Swaps in a minibinder against a Strongyloidea PLAT domain protein

The starting design is a 67-residue minibinder with two helices, and it has no reliable placement on its target, a PLAT domain-containing protein from Strongyloidea.

The target sequence, possibly a single domain, is: MTATAPSTSEDGTVTASNTTYSIAVRTSAVENAETAAFVFVQLIDEAGNKTDRMKLKCSLTHRKKYQRGHSDLFLLVDQPYLGRLKQIEVMHVVKDTADEAHHAWHCHSIMVLEHENFLLYRFPCGQWIGNADSVGISNLE

The starting binder is: RDGDAAKLRSSVEEKNEKLARLFLKLREVLKSKNSEEKQKRIQELVDQIQAELDELDEEFEREEKRR

The two are predicted to dock like this:
């Protein structure tokens, strides 16, 4: 098994090609957990490689995103293939600072499925994320 | 080092594989032409995926409470 781990072939190396990530974002059911703001994510692998920061636009499950107790599913196609994910960085940006400058979103958890190797990652959040805040959430095995 | 994912609990591996198959099917459906049939298929797969995620969350909560 001492074959090299080349980054140029389609033999399944971690740096070889693009992949798709499926993301399930669960908003907590606690009072005032919901948000109408923008949510961005950035996936980070064990070596520190990162995707671009990506806005979660079209929920496949719900027309209105991030409502209490809801899970919103997103597909992020054509992403750079990373190694094993270590962390997801989540940024919450209020659309209109005059109306929602102090609004916070309570994210329960995020699950990420990497499609080339079918690896599922769990990111238990359980915290409030304020306006223009960015929170790094570590993978729970 | 690379053995830790392959050494995960057998039950977890089965659920991950089933979940991966559902997302793979969803990915395939998304490649097809836009239509009412496509949207219905997407919803069916999303419902199944949500059910699997809910089961995983329930198992985790039972494990945390068990002594």
């Amino acid at each position: 098994m001492t074959a090299t781990a080349p980054s140029t072939s389609e033999d399944g190396t971690v740096t070889a090609s693009n992949t798709t990530y499926s993301i399930a974002v669960r908003t907590s059911a606690v009072e005032n957990a919901e948000t109408a703001a923008f949510v961005f994510v950035q996936l980070i692998d064990e070596a520190g490689n990162k995707t671009d920061r990506m806005k979660l636009k079209c929920s496949l499950t719900h027309r209105k995103k991030y409502q209490r107790g809801h899970s919103d599913l997103f597909l992020l196609v054509d992403q750079p293939y990373l190694g094993r994910l270590k962390q997801i960085e989540v940024m919450h940006v209020v659309k209109d600072t005059a109306d929602e400058a102090h609004h916070a979103w309570h994210c329960h958890s995020i699950m990420v499925l990497e499609h080339e190797n079918f690896l599922l990652y769990r990111f238990p959040c359980g915290q409030w994320i304020g306006n223009a805040d960015s929170v790094g959430i570590s993978n729970l095995e | 080092r690379d053995g830790d994912a392959a050494k995960l609990r057998s039950s977890v591996e089965e659920k991950n594989e089933k979940l991966a198959r559902l997302f793979l099917k969803l990915r395939e459906v998304l490649k097809s032409k836009n239509s009412e049939e496509k949207q219905k298929r997407i919803q069916e797969l999303v419902d199944q995926i949500q059910a699997e995620l809910d089961e995983l969350d329930e198992e985790f909560e039972r494990e945390e409470k068990r002594r």

All structures and outcomes here come from comparing computed models, not from measurement. Each candidate makes swaps in the parent, the best binder so far. Target residues are always identified as such, and all others belong to the binder.

Does R27→Y + I42→K improve predicted affinity? Yes, greatly, and this candidate becomes the parent. The binder now settles into place, with Y27 on the first helix against target L75 and K42 on the second grazing target L60 and T61. An aromatic ring plausibly suits leucine better than charged arginine does, though neither swap is tested alone.

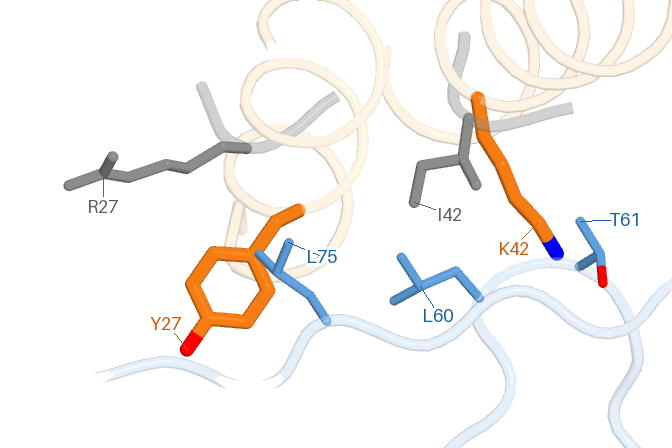
R27→Y + I42→K near target L60, T61 and L75, with the old binder overlaid on the new pose, old side chains gray, new ones orange and target residues blue. In every panel, a dashed line is a polar contact in that particular model; some don't hold up in repeat predictions, and the text doesn't count them.

After E17→F + A20→Q, how well is the binder expected to bind? Far less well, so the parent stays. E17 lay against target F118, and A20 against target H115 and F118, but the candidate has no dependable placement. Glutamine may be too large for the space alanine occupies.

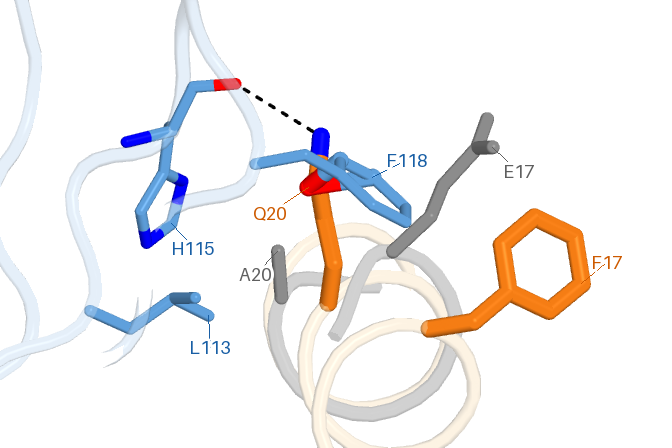
E17→F + A20→Q beside target L113, H115 and F118.

How does A20→G + L24→E + Q50→P change modelled binding? It erodes it severely, leaving the pose uncertain. In the parent, A20 meets target H115 and F118, L24 meets target L75 and H115, and Q50 brushes target S71 and L73. Glycine and proline tend to destabilize helices, and glutamate puts charge into a greasy contact, so any of the three could be responsible.

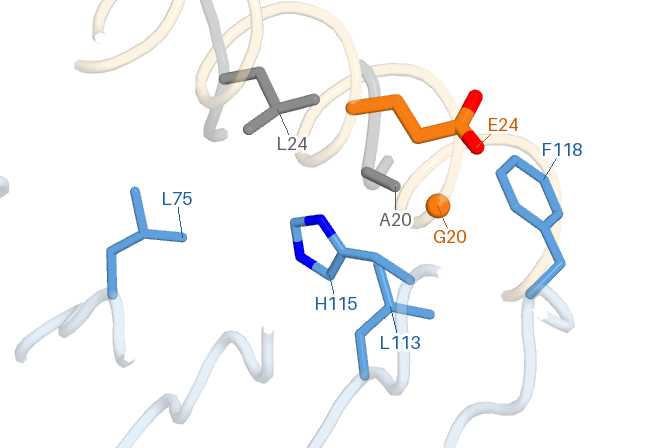
A20→G + L24→E with target L75, L113, H115 and F118.

Is N16→V + E64→Y a gain, a loss or neutral for predicted binding? A large loss, with no settled pose. N16 touched target L113 and F118 and hydrogen-bonded to the latter's backbone, while E64 rested on target L140. Valine's side chain cannot make that bond, which may contribute.

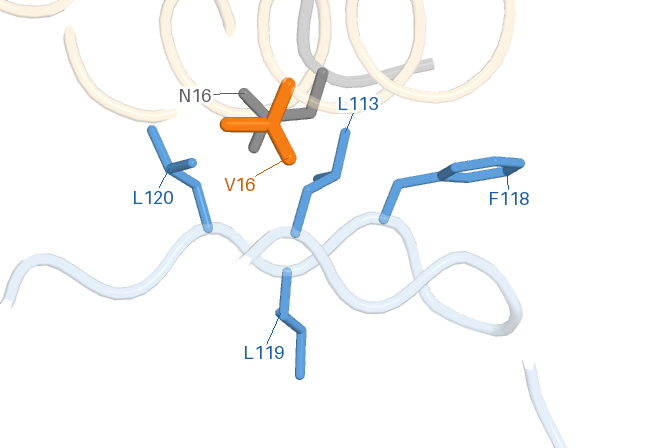
N16→V overlaid on the earlier pose, near target L113, F118, L119 and L120.

Is L53→K + E59→A predicted to bind more strongly or more weakly than the parent? More weakly. L53 sat against target A24, whereas K53 only grazes target A24 and S71. Position 59 makes no steady contact either way. L19 gains target M111, but the second helix loses contacts with target L120 and L140 and its salt bridge to target R26, suggesting that lysine loosens this helix's fit.

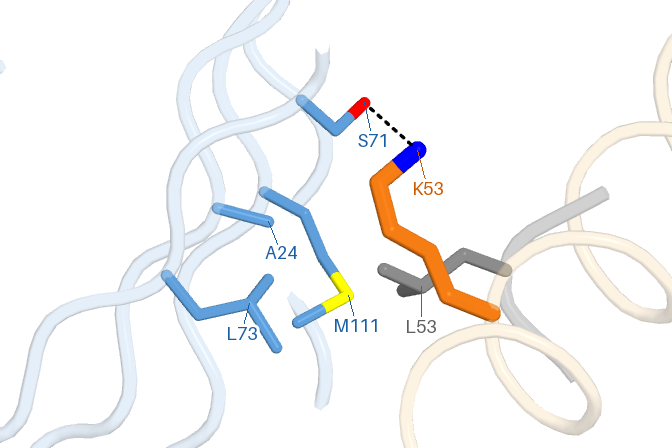
L53→K among target A24, S71, L73 and M111.

Does L19→I + F23→N improve computed affinity? No, it drops sharply, and the binder's placement becomes unreliable. L19 leaned on target L113, and F23 on target S22 and L73. Small, polar asparagine probably covers that surface poorly, and isoleucine's branching could also disturb the fit.

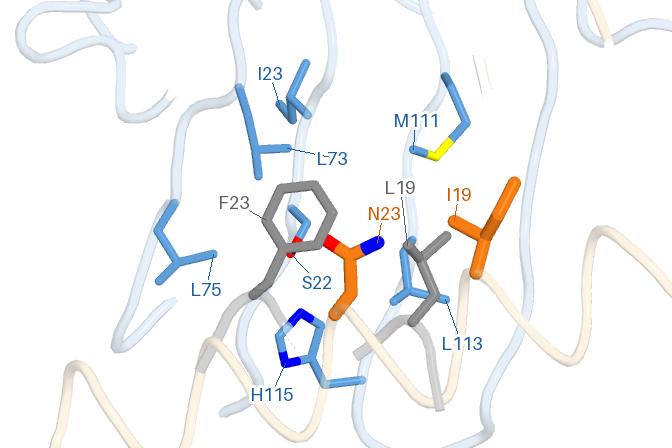
L19→I + F23→N facing target S22, L73, L113 and their neighbors.

After E17→L + D57→E + E64→I, how well is the binder expected to bind? Less well than before. L17 still meets target F118, and E57 keeps the salt bridge to target R26, but position 64 trades target L140 for a faint touch on target P124. The pose shifts, with N16 reaching target L120 and A20 leaving target H115. No single swap can be blamed.

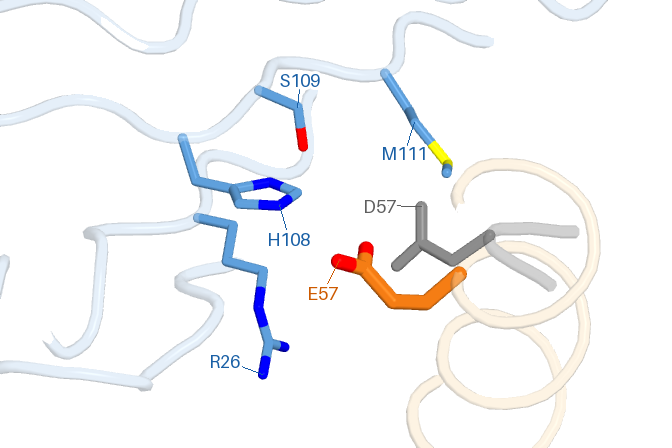
D57→E near target R26, H108, S109 and M111.

What does A20→V + E64→V do to predicted binding? It erodes it. V20 keeps target H115 and F118 and adds target L113, while V64 loses target L140. Crowding at position 20 or the lost contact at 64 could explain this.

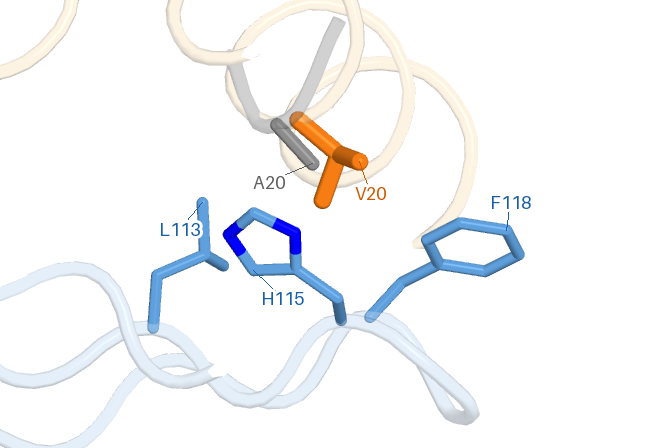
A20→V beside target L113, H115 and F118.

Does Y27→L + D57→S count as a gain, a loss or neutral in modelled binding? A large loss, and no clear pose remains. The swaps remove both the ring lying on target L75 and the charge pairing with target R26, so their effects cannot be separated.

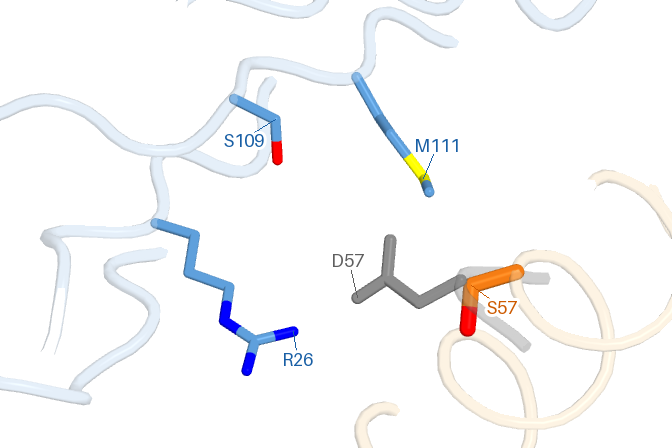
D57→S overlaid on the earlier pose, near target R26, S109 and M111.

Is L24→P + E59→D + F60→G a stronger or weaker binder in prediction? Far weaker, without a trustworthy placement. L24 covered target L75 and H115, F60 covered target R122 and L140, and E59 had no steady partner. Proline and glycine likely cost both hydrophobic surface and helix stability.

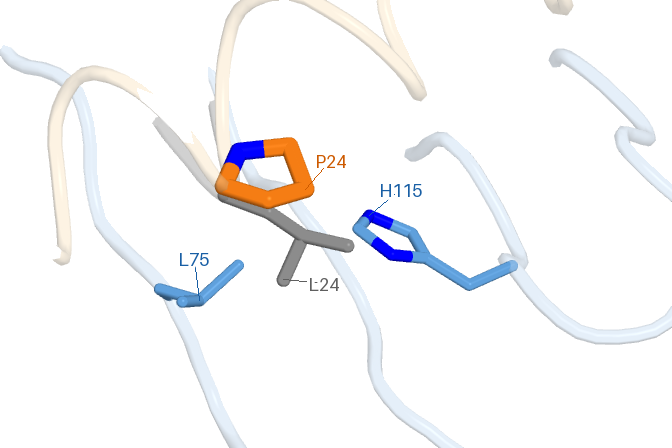
L24→P overlaid on the earlier pose, by target L75 and H115.

Does E17→K + F23→I improve predicted affinity? Yes, and both swaps carry forward. K17 meets target F118 as glutamate did, while I23 keeps target L73 and gives up target S22. A nonaromatic hydrophobic side chain seems sufficient at 23, but the contacts do not explain the gain.

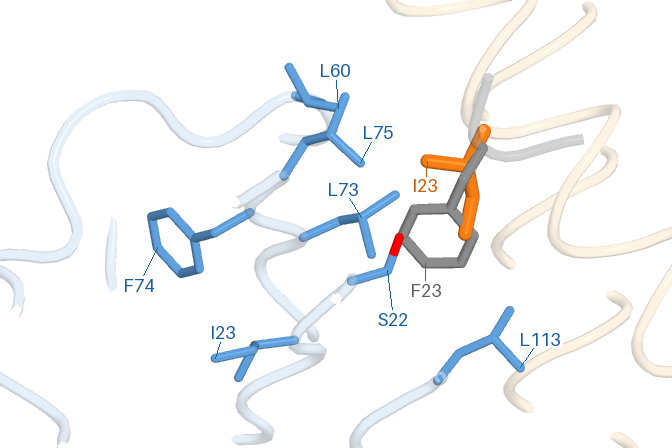
F23→I among target S22, L73, L75, L113 and nearby residues.

After N16→L + K17→Y + Q39→E, how well is the binder expected to bind? Much less well. Position 16 leaves target L113 and F118 for target L120 and loses its backbone hydrogen bond. Y17 stays on target F118, and position 39 still has no steady contact. As the pose shifts, A20 gains target L113 and L24 gains target F118, but L19, L26 and L56 lose target L113, L60 and L120 respectively. Those hydrophobic losses may outweigh the gains.

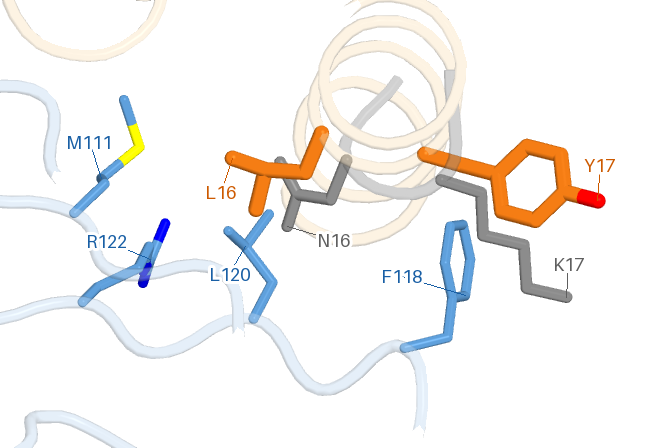
N16→L + K17→Y near target M111, F118, L120 and R122, with the old binder overlaid on the new pose.

How does K17→N + D57→A change computed binding? It boosts it, making this the parent. N17 only brushes target F118, and A57 rests against target R26 without aspartate's salt bridge or its contact with target M111. The binder shifts, bringing L19 onto target M111 and A20 onto target L113. N16 moves from target L113 and F118 to target L120, giving up its hydrogen bond. Neither that bond nor the salt bridge appears essential in this arrangement.

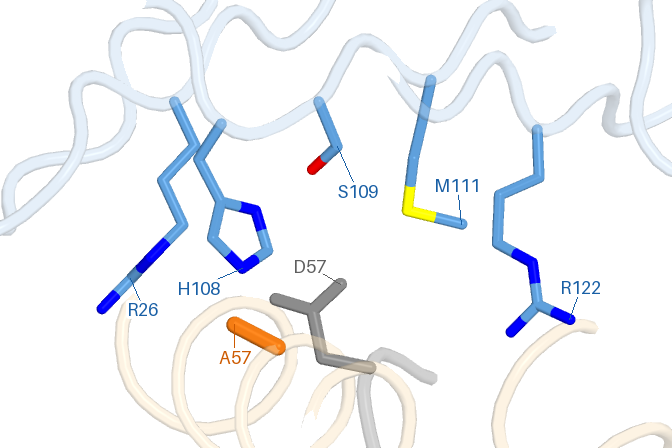
D57→A with target R26, H108, S109, M111 and R122.

Is V12→Y + R67→E a gain, a loss or neutral for predicted binding? Neutral, so the parent stays. Either residue at 12 only skims target R122, and loop position 67 has no steady partner. Both probably lie too far out to matter much.

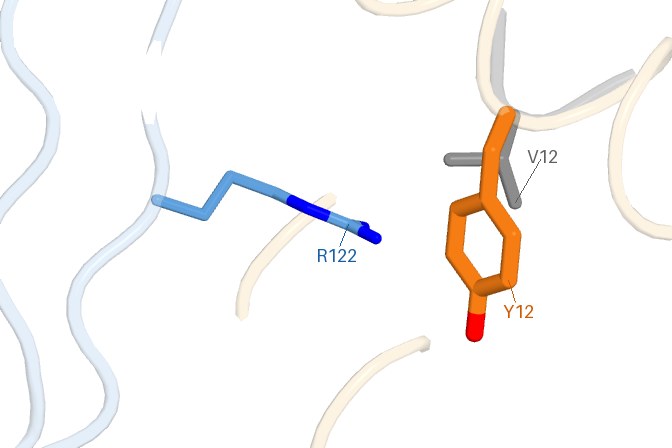
V12→Y next to target R122.

Is A20→S + A57→H modelled as stronger or weaker than the parent? Weaker. S20 keeps target L113 and F118, and H57 adds target H108 to its contact with target R26. L26 gains target L60, but Y27 loses its hydrogen bond and packing with target T20. That loss, or a hydroxyl among greasy neighbors at 20, may be the cost.

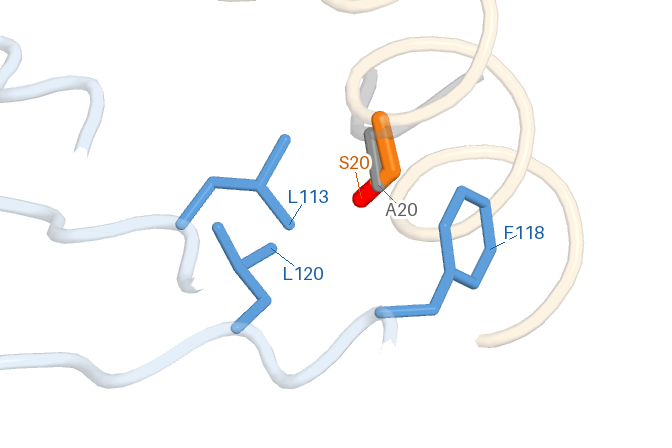
A20→S beside target L113, F118 and L120.

Does I23→M + F60→Y improve predicted affinity? No, it holds about steady, and the parent is retained. M23 keeps target L113 and trades target L73 for target S22. Y60 keeps target R122 but leaves target H108, and Q50 loses its hydrogen bond to the backbone of target T61. Preserving hydrophobic character at 23 and a ring at 60 may be why the pair is tolerated.

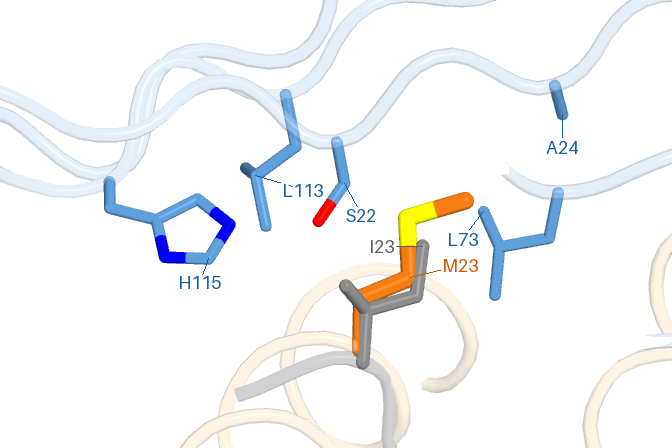
I23→M among target S22, A24, L73, L113 and H115.

After L24→K + E61→V, how well is the binder expected to bind? Less well. L24 spanned target L113, H115 and F118, of which lysine keeps only the last. V61 loses glutamate's hydrogen bond and contact with target H108. Both changes plausibly hurt, one adding charge to a hydrophobic patch and the other removing a polar partner.

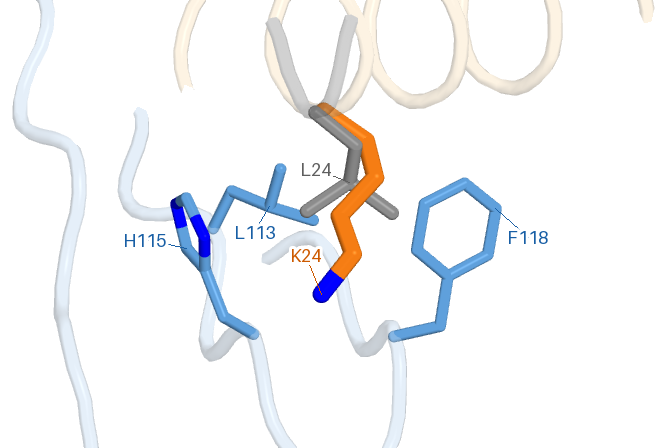
L24→K facing target L113, H115 and F118.

What does N16→R + Q50→K + F60→Y do to modelled binding? It boosts it, and all three swaps are kept. R16 stays against target L120 and adds a hydrogen bond to its backbone. K50 preserves the contact and backbone hydrogen bond with target T61 but loses the bond to target H62, while Y60 keeps target R122 and leaves target H108. Arginine's new bond is a plausible source of the gain, though no candidate isolates it.

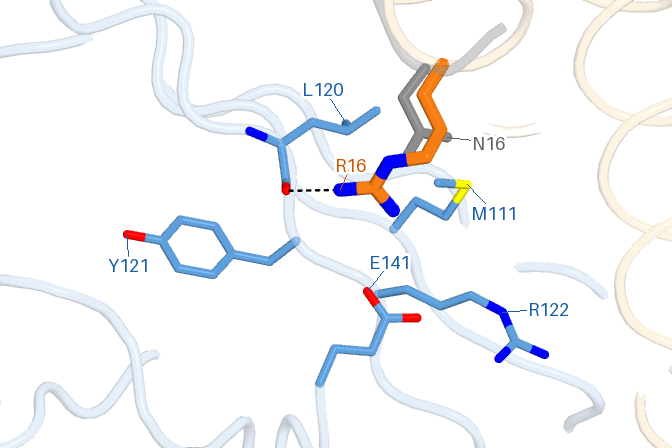
N16→R near target M111, L120, Y121, R122 and E141.

Is L30→V + V46→F predicted to be a stronger or weaker binder than the parent? Weaker, so neither swap is kept. The shorter V30 loses target L60, F46 moves from target T61 onto target L60, and K50 gains target H62. The bulky ring apparently does not make up for the original pair of contacts.

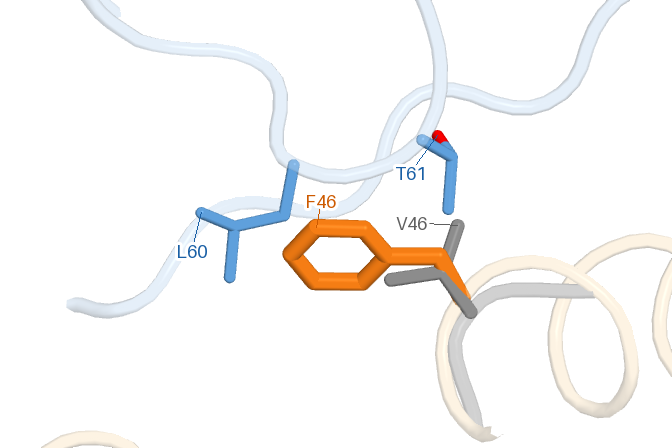
V46→F beside target L60 and T61.

The best design carries N16→R + E17→N + F23→I + R27→Y + I42→K + Q50→K + D57→A + F60→Y. It has a confidently modelled interface and is predicted to bind far better than the start.

Its sequence is: RDGDAAKLRSSVEEKRNKLARLILKLYEVLKSKNSEEKQKRKQELVDQIKAELDELAEEYEREEKRR

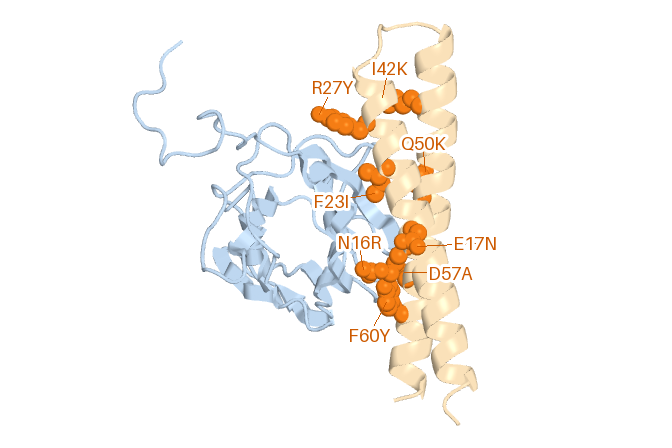
The final complex, with the target pale blue, the binder pale orange and side chains that differ from the start as orange spheres.

For this target, the predictions favor a hydrophobic face on the first helix: L19 on target M111, A20 on target L113, I23 on target L73 and L113, L24 across target L113, H115 and F118, and L30 on target L60. Y27 adds a ring against target L75, V77 and H115 and a hydrogen bond to target T20. At 16 they favor a hydrogen-bond donor that can reach the target's backbone.

On the second helix, they favor hydrophobic V46, I49, L53 and L56 against target T61, L73, A24 and M111 respectively, a small A57 by target R26, and an aromatic ring at 60 on target R122. Polar contacts complete the face, with K50 and E61 hydrogen-bonding to target T61 and H108, and D54 and E64 forming salt bridges with target R26 and R122.

The predictions disfavor proline or glycine within the helices, charge at 24 or 53, asparagine at 23, hydrophobic side chains at 16, and every replacement tried for A20. Because these swaps all come in combinations, each preference is an inference.